The target is the bleomycin resistance protein from Actinomycetota: MTVAFTPPVPILRVYDLDAARAFYLDYLGCTLDWEHRTGEQGPRYLQVSRGALVLHLSQHHGDGTPGTTVYVETRGVKDLHAELTAKDHPFLNPGLEHDEIGTCLTLVDPFGNHLRFNQP

The starting design is a 93-residue minibinder: NNFKRRVLNVASIPAAAERLLRGAARRLGPALRVAFDNEAGTLTLEIDEGSPYVADVETDEKYNHVKIYRVDGDRRTLVEEFIIRRRPPGARQ

In silico complex, binder last:
């Protein structure tokens, strides 16, 4: 028997679905792949993606930790920065950081999750 | 032998989404059978006609909206809900 892994999918805690959709779908440009809940009052669980970036967004108690950072090796990080800067949005303005390790764009979602897009 | 069967067009679904839907099917017992075919891009749902469950499936251009209710007299209680992206027309899989 041989164990085989696929790339991991981060699970991020979200508290407000409208804010989550505004950030991940409208601002970051992800597509909603699927969504699930059990019962009318059940917490929701979503998969969103943009290209190879795949994230799970969860309202479930115990999923995620505030301040969690997801590192994403990125091509075209300056183009992403320009895309996001051109949008009219209520979220914190991203900055580009340049150093010997790469060019990095860090986003903070409405729930305190960090997405660190780095182009080495 | 009067099973209702629905075949839905779906985008490629990761194993996690498939597991969640099969978990929902197990909670409903033999009343709901679920089969994914990621190569064909299809999801097959079957609900036993004699069970207290009904499925409401609405499809728009981007998503399949699947709701499963338990029926008790005139009352319907939502038990499971899935929204699953459809395969775009002409997409290769």
């Amino acid at each position: 028997m041989t164990v085989a892994f696929t790339p991991p999918v981060p699970i991020l805690r979200v508290y407000d679905l409208d804010a989550a959709r505004a950030f991940y779908l409208d601002y970051l440009g992800c597509t909603l792949d699927w969504e699930h809940r059990t019962g009318e009052q059940g917490p929701r669980y979503l998969q969103v993606s943009r290209g190879a970036l795949v994230l799970h967004l969860s309202q479930h108690h115990g999923d995620g930790t505030p301040g969690t950072t997801v590192y994403v090796e990125t091509r075209g990080v300056k183009d992403l920065h320009a895309e996001l800067t051109a949008k009219d949005h209520p979220f914190l303005n991203p900055g580009l950081e340049h150093d010997e390790i790469g060019t990095c764009l860090t986003l903070v979602d409405p729930f305190g999750n960090h997405l660190r897009f780095n182009q080495p | 032998n009067n099973f209702k069967r629905r075949v839905l067009n779906v985008a490629s679904i990761p194993a996690a989404a498939e597991r969640l839907l099969r978990g929902a099917a197990r909670r409903l017992g033999p009343a709901l059978r679920v089969a994914f075919d990621n190569e064909a891009g299809t999801l097959t749902l079957e609900i036993d006609e004699g069970s207290p469950y009904v499925a409401d499936v609405e499809t728009d251009e981007k998503y399949n909206h699947v709701k499963i209710y338990r029926v008790d007299g005139d009352r319907r209680t939502l038990v499971e809900e899935f929204i699953i992206r459809r395969r775009p027309p002409g997409a290769r899989q």

The site centers on a target strand, Thr31 to Thr38, and the loop after it. In the starting design, binder strand 6 pairs with this stretch through backbone hydrogen bonds, while helix 1 and strand 5 add further contacts. All structures and binding effects here, however plausible, are computed rather than measured.

Each mutant is compared with the parent, the best design so far, and its mutations carry forward only if it becomes the new parent. Residues belong to the binder unless marked as the target's.

Is it worth changing Val79 to Trp and Ile84 to Lys, both in strand 6?

Result: Probably not; binding is predicted to fall sharply. In the parent, Val79 makes a backbone hydrogen bond with target Gly39, and Ile84 grazes target Asp33 and Trp34. The mutant cannot be placed reliably on the target, and neither the added bulk nor the new charge can be blamed alone.

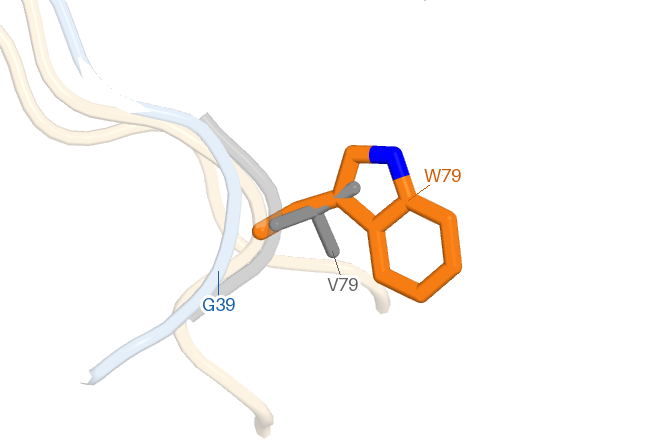
Val79 to Trp near target Gly39, with the old side chain gray, the new one orange and the target blue. In every panel, a dashed line is a polar contact in that particular model; the text goes by what most predictions agree on, which may be fewer bonds.

Would Ile83 to Glu, in strand 6, be a gain or a loss for binding?

Result: A large predicted loss. The backbone hydrogen bond with target Glu35 survives, but a side chain that rested against that glutamate now brings a negative charge close to it. Repulsion is the likely cause.

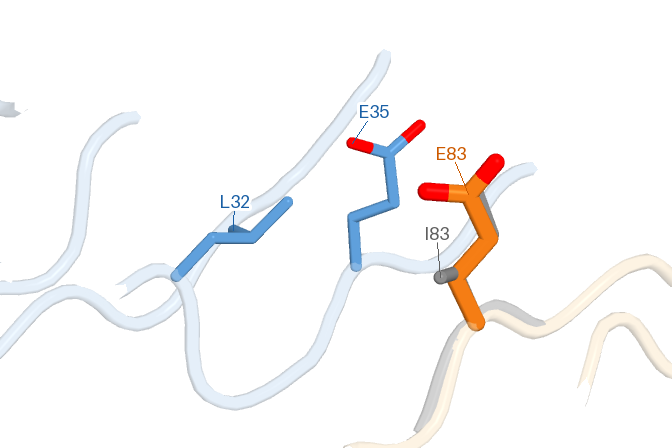
Ile83 to Glu, with target Leu32 and Glu35.

Is a mutant with Arg27 to Leu in helix 1 and Leu78 to Ala in strand 6 at least as good as the parent?

Result: Yes, it is predicted to match it. Arg27's hydrogen bond to target Thr38 and Leu78's packing against target Glu40 both dwindle to glancing contacts, suggesting that neither is essential.

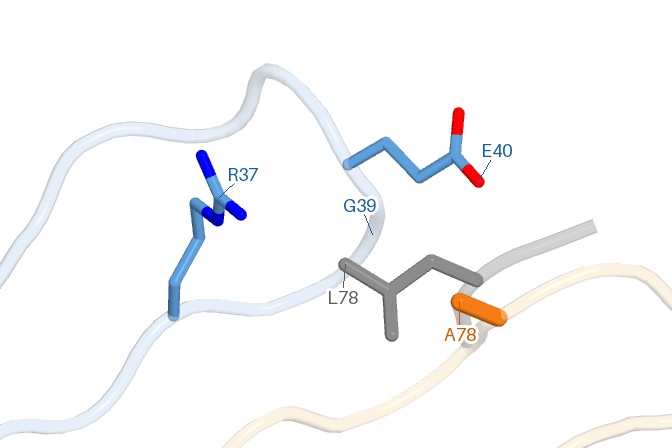
Leu78 to Ala, with target Arg37, Gly39 and Glu40.

Are Arg27 to Lys and Ile83 to Ala worth making together?

Result: Not for binding; little change is expected. Lys27 loses the hydrogen bond to target Thr38, while Ala83 keeps both the backbone bond and the packing with target Glu35. Tolerance of alanine suggests that Glu83 suffered from its charge rather than from losing isoleucine's bulk.

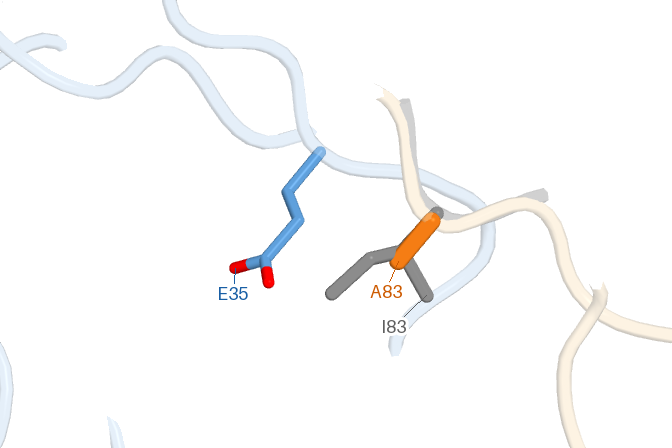
Ile83 to Ala beside target Glu35.

Does Glu80 to Leu, in strand 6, bring a gain or a loss?

Result: A loss, predicted to be severe. Glu80 hydrogen-bonds to target His36 and Thr38, which leucine's hydrocarbon side chain cannot do. That may explain the drop, although the mutant's modelled position is too uncertain to show its contacts.

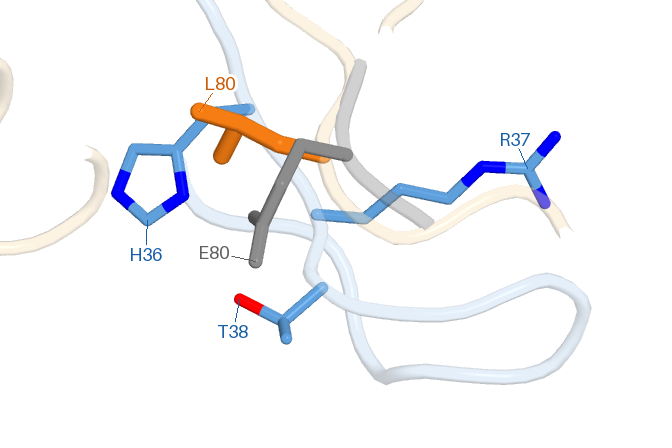
Glu80 to Leu, with target His36, Arg37 and Thr38.

With the parent as the bar, does Leu78 to Phe clear it?

Result: Yes, predicted binding is level. The ring keeps leucine's contact with target Glu40 and also reaches target Arg37 and Gly39. Meanwhile Glu80 loses its hydrogen bond to target Thr38, which may offset the extra packing.

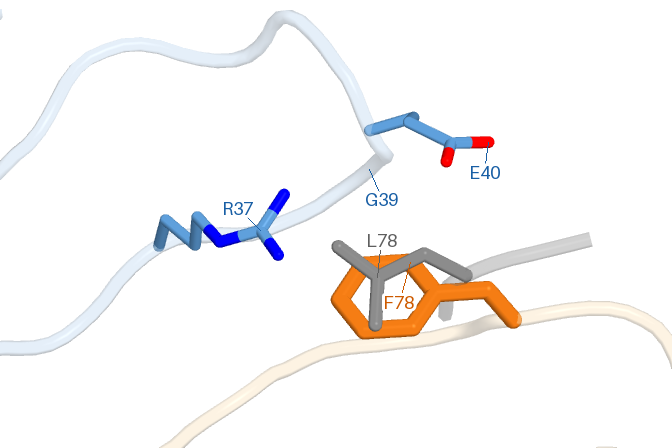
Leu78 to Phe, with target Arg37, Gly39 and Glu40.

Would Tyr63 to Arg, in strand 5, be worthwhile?

Result: Probably not; a steep fall in binding is predicted. Tyr63 lies against target Leu32 and hydrogen-bonds to its backbone. With arginine, no dependable arrangement of the complex emerges. A flexible, charged side chain is probably a poor substitute for a ring beside leucine.

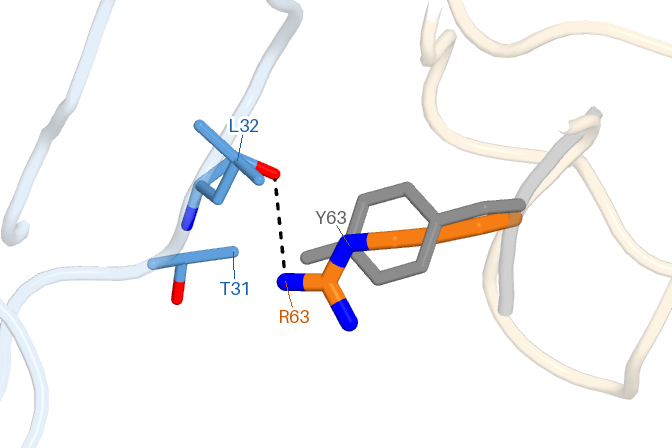
Tyr63 to Arg, with target Thr31 and Leu32.

Is Leu20 to Pro, in helix 1, a gain or a loss?

Result: A predicted gain, and this mutant becomes the parent. Leu20 only brushes target Trp34 and Tyr45, whereas Pro20 sits against target Trp34 and His36. Nearby, Ile13 gains contact with target Asp33, and Ala17 loses contact with target Trp34. Proline usually strains a helix, but closer packing against the aromatic rings may outweigh that cost.

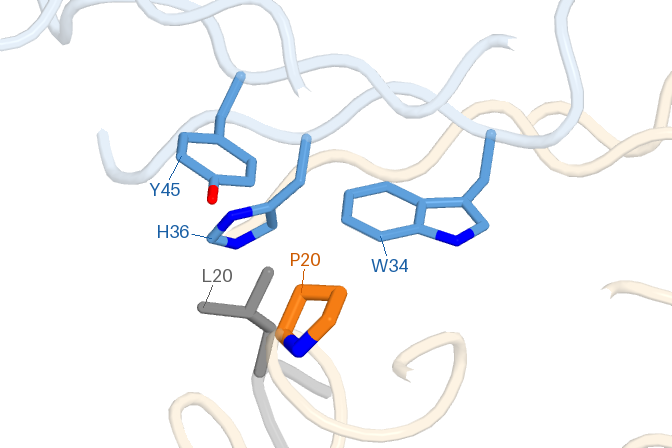
Leu20 to Pro, with target Trp34, His36 and Tyr45.

Does combining Tyr63 to Arg with Leu78 to Phe give a binder at least as good as this parent?

Result: No, it is predicted to fall far short. Phe78 again extends from target Glu40 to Arg37 and Gly39, but Arg63 loses tyrosine's hold on target Leu32. The earlier single mutants point to position 63 as the cause.

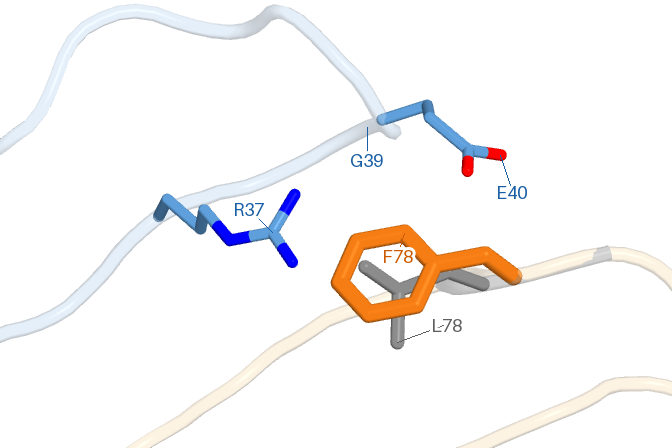
Leu78 to Phe in the double mutant, with target Arg37, Gly39 and Glu40.

Is the loop mutation Asn38 to Gln worth making?

Result: Not for binding, which is expected to stay about the same. Neither amide makes lasting contact with the target, so the extra length probably has nothing to act on.

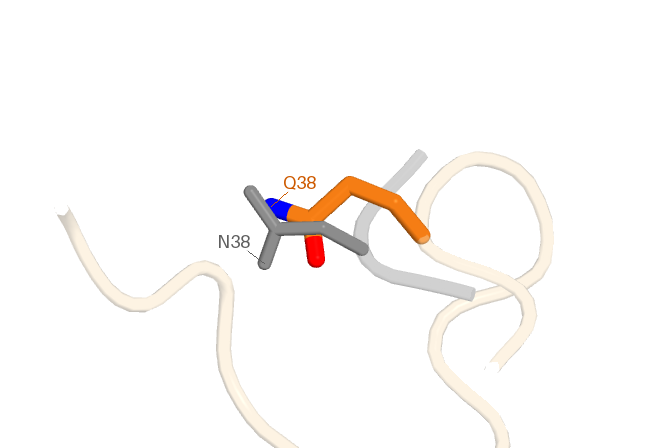
Asn38 to Gln, with no target residue close enough to draw.

Would Tyr63 to Asp strengthen or weaken binding?

Result: It is predicted to weaken it greatly. The short, charged aspartate gives up the packing against target Leu32 and finds no steady partner. With both charges faring badly here, loss of the ring is the likely common cause.

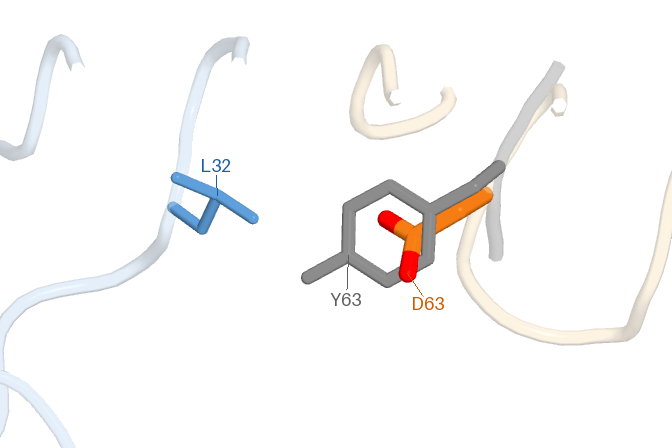
Tyr63 to Asp, with target Leu32.

Does a strand 6 mutant with Val79 to Asn and Glu81 to Asp measure up to the parent?

Result: Yes, the two are about equal in predicted binding. Asn79 keeps the backbone bond to target Gly39, and Asp81 keeps the backbone bond, packing and salt bridge with target Arg37. Preserving the strand pairing and the negative charge appears sufficient.

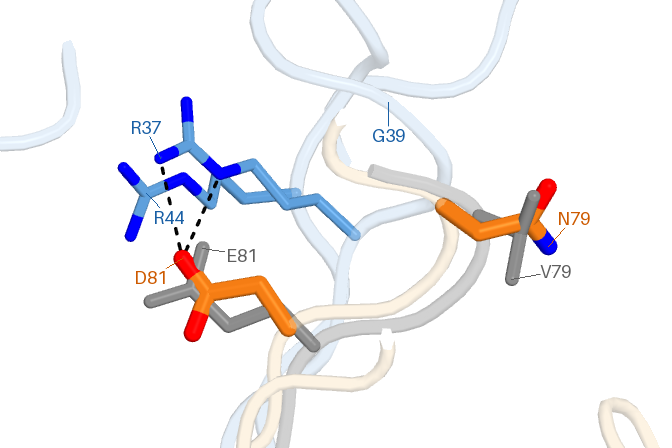
Glu81 to Asp and Val79 to Asn, with target Arg37, Gly39 and Arg44.

Is it worth pairing Arg6 to Tyr, in strand 1, with Pro20 to Arg?

Result: Probably, yes. A gain in binding is predicted, and both mutations enter the parent. Arg20 retains proline's contacts with target Trp34 and His36, reaches target Tyr45 and adds a hydrogen bond to that histidine. Pro14 and Ala17 also settle against target Trp34, and Glu81 gains a salt bridge with target Arg44. Position 6 has no steady target contact before or after. Arg20's long, polar-tipped side chain is thus the likelier contributor, but no mutant isolates it.

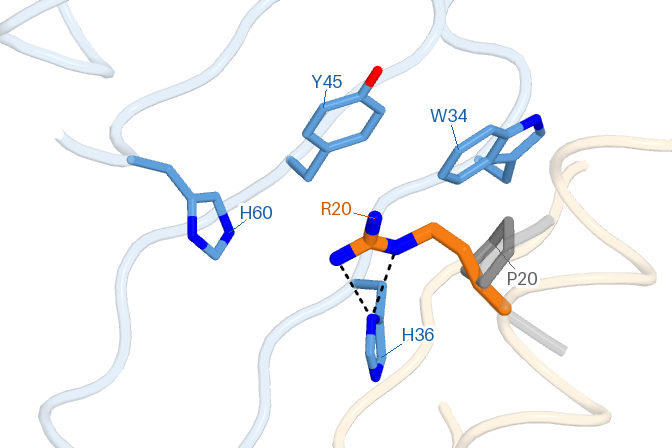
Pro20 to Arg, with target Trp34, His36, Tyr45 and His60.

Would Phe82 to Val, in strand 6, count as a gain or a loss?

Result: A loss in predicted binding. Valine still touches target His36, but Arg20's hydrogen bond to that histidine disappears. The larger phenyl ring may help keep this cluster aligned.

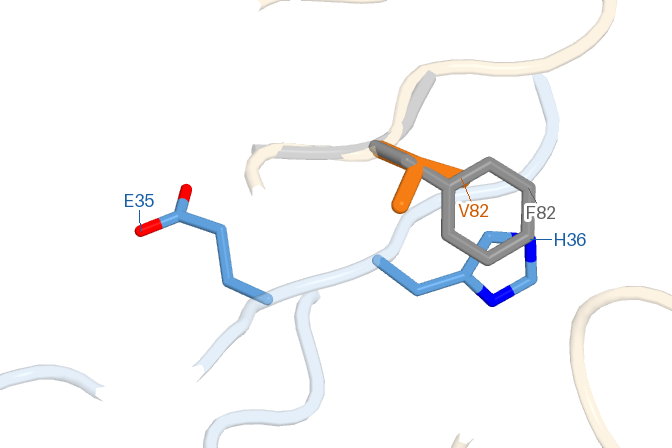
Phe82 to Val, with target Glu35 and His36.

Does Ala17 to Leu, in helix 1, meet the parent's standard?

Result: Yes, it is predicted to surpass it, and becomes the new parent. Both side chains contact target Trp34, so no new partner explains the gain. Leucine plausibly covers more of the broad, nonpolar indole ring.

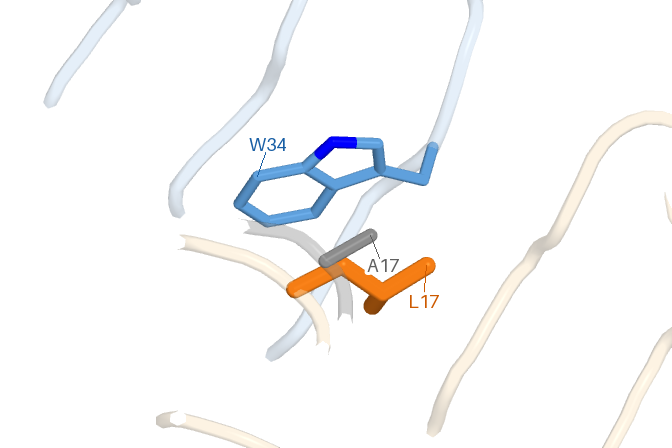
Ala17 to Leu beside target Trp34.

Would Arg27 to Phe be worth adopting?

Result: Not for binding; no real change is expected. Phenylalanine gives up both the hydrogen bond and the packing with target Thr38, another sign that this contact contributes little.

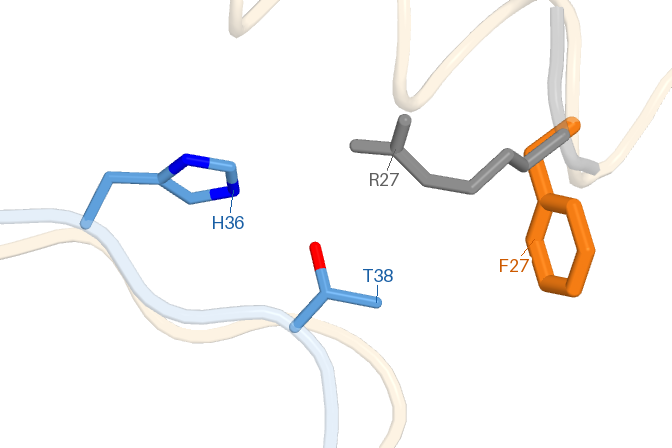
Arg27 to Phe, with target His36 and Thr38.

Is Glu61 to Asp, in a loop, a gain or a loss?

Result: Neither one, by prediction. The side chain shortens and keeps its charge, and neither version consistently touches the target.

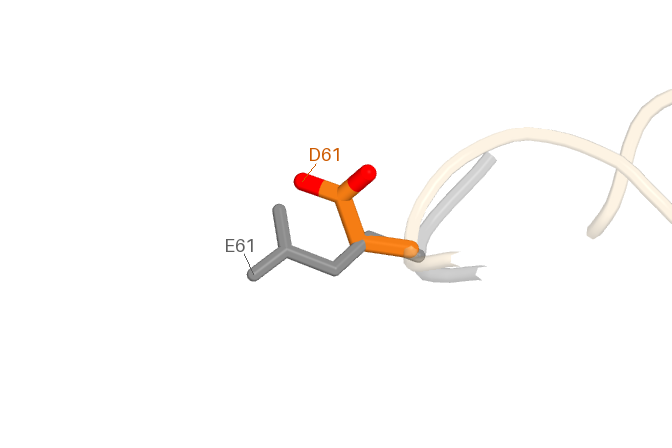
Glu61 to Asp, with no target residue near enough to show.

Does Glu81 to Asp on its own clear the bar set by the parent?

Result: Yes, computed binding roughly matches. The backbone bond, packing and salt bridge with target Arg37 all persist, so either acid seems long enough to reach the flexible arginine.

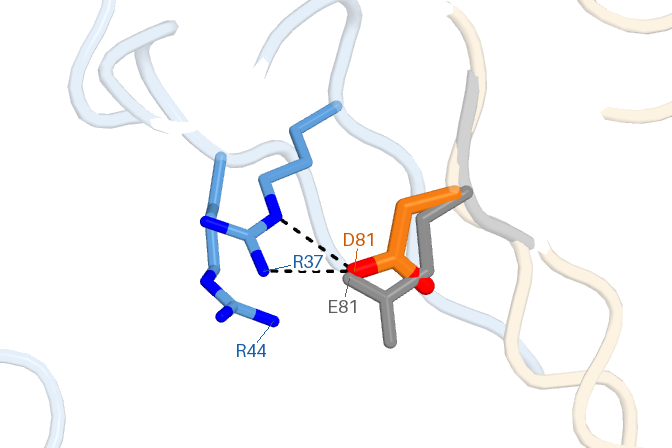
Glu81 to Asp, with target Arg37 and Arg44.

Is Leu43 to Ile, in strand 3, worth the change?

Result: Not for binding, which is predicted to hold steady. One hydrophobic side chain replaces its isomer at a position with no persistent target contact.

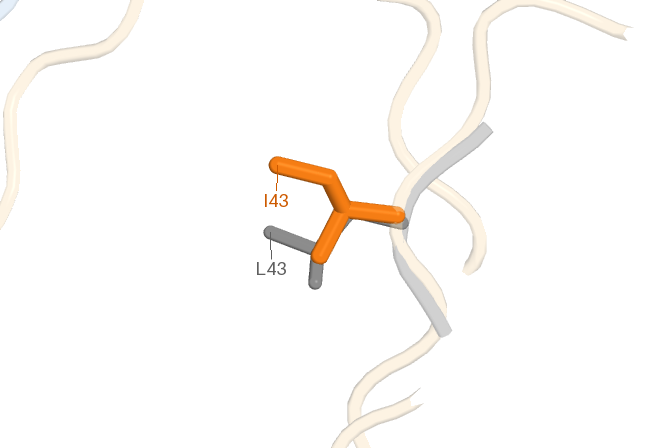
Leu43 to Ile, with no target residue within drawing range.

The best design overall carries Arg6 to Tyr, Ala17 to Leu and Leu20 to Arg, and is predicted to bind far better than the start: NNFKRYVLNVASIPAALERRLRGAARRLGPALRVAFDNEAGTLTLEIDEGSPYVADVETDEKYNHVKIYRVDGDRRTLVEEFIIRRRPPGARQ

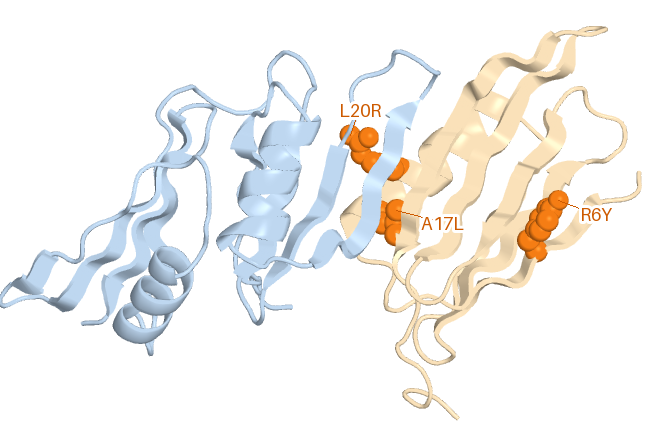
The final complex, with the target pale blue, the binder pale orange and side chains that differ from the start as orange spheres.

The final interface is modelled with confidence. The predictions favor a binder strand whose backbone at positions 79, 81, 83 and 85 pairs with target Gly39, Arg37, Glu35 and Asp33, respectively. Along it, they favor Glu80 hydrogen-bonding to target His36 and Thr38, either acid at 81 facing target Arg37, a phenyl ring at 82 against target His36, and an uncharged Ile or Ala at 83.

Beside the strand, they favor aromatic Tyr63 against target Leu32 and a larger hydrophobic side chain, Leu17, against target Trp34. The best design also lays Arg20 across target Trp34, His36 and Tyr45, with hydrogen bonds to target His36 and His60. Positions 27 and 78 tolerate varied side chains, and conservative mutations at binder positions 38, 43 and 61 make little difference.

The predictions argue against a charged residue at 63, leucine at 80, a smaller side chain such as valine at 82, a negative charge at 83, and Trp79 combined with Lys84.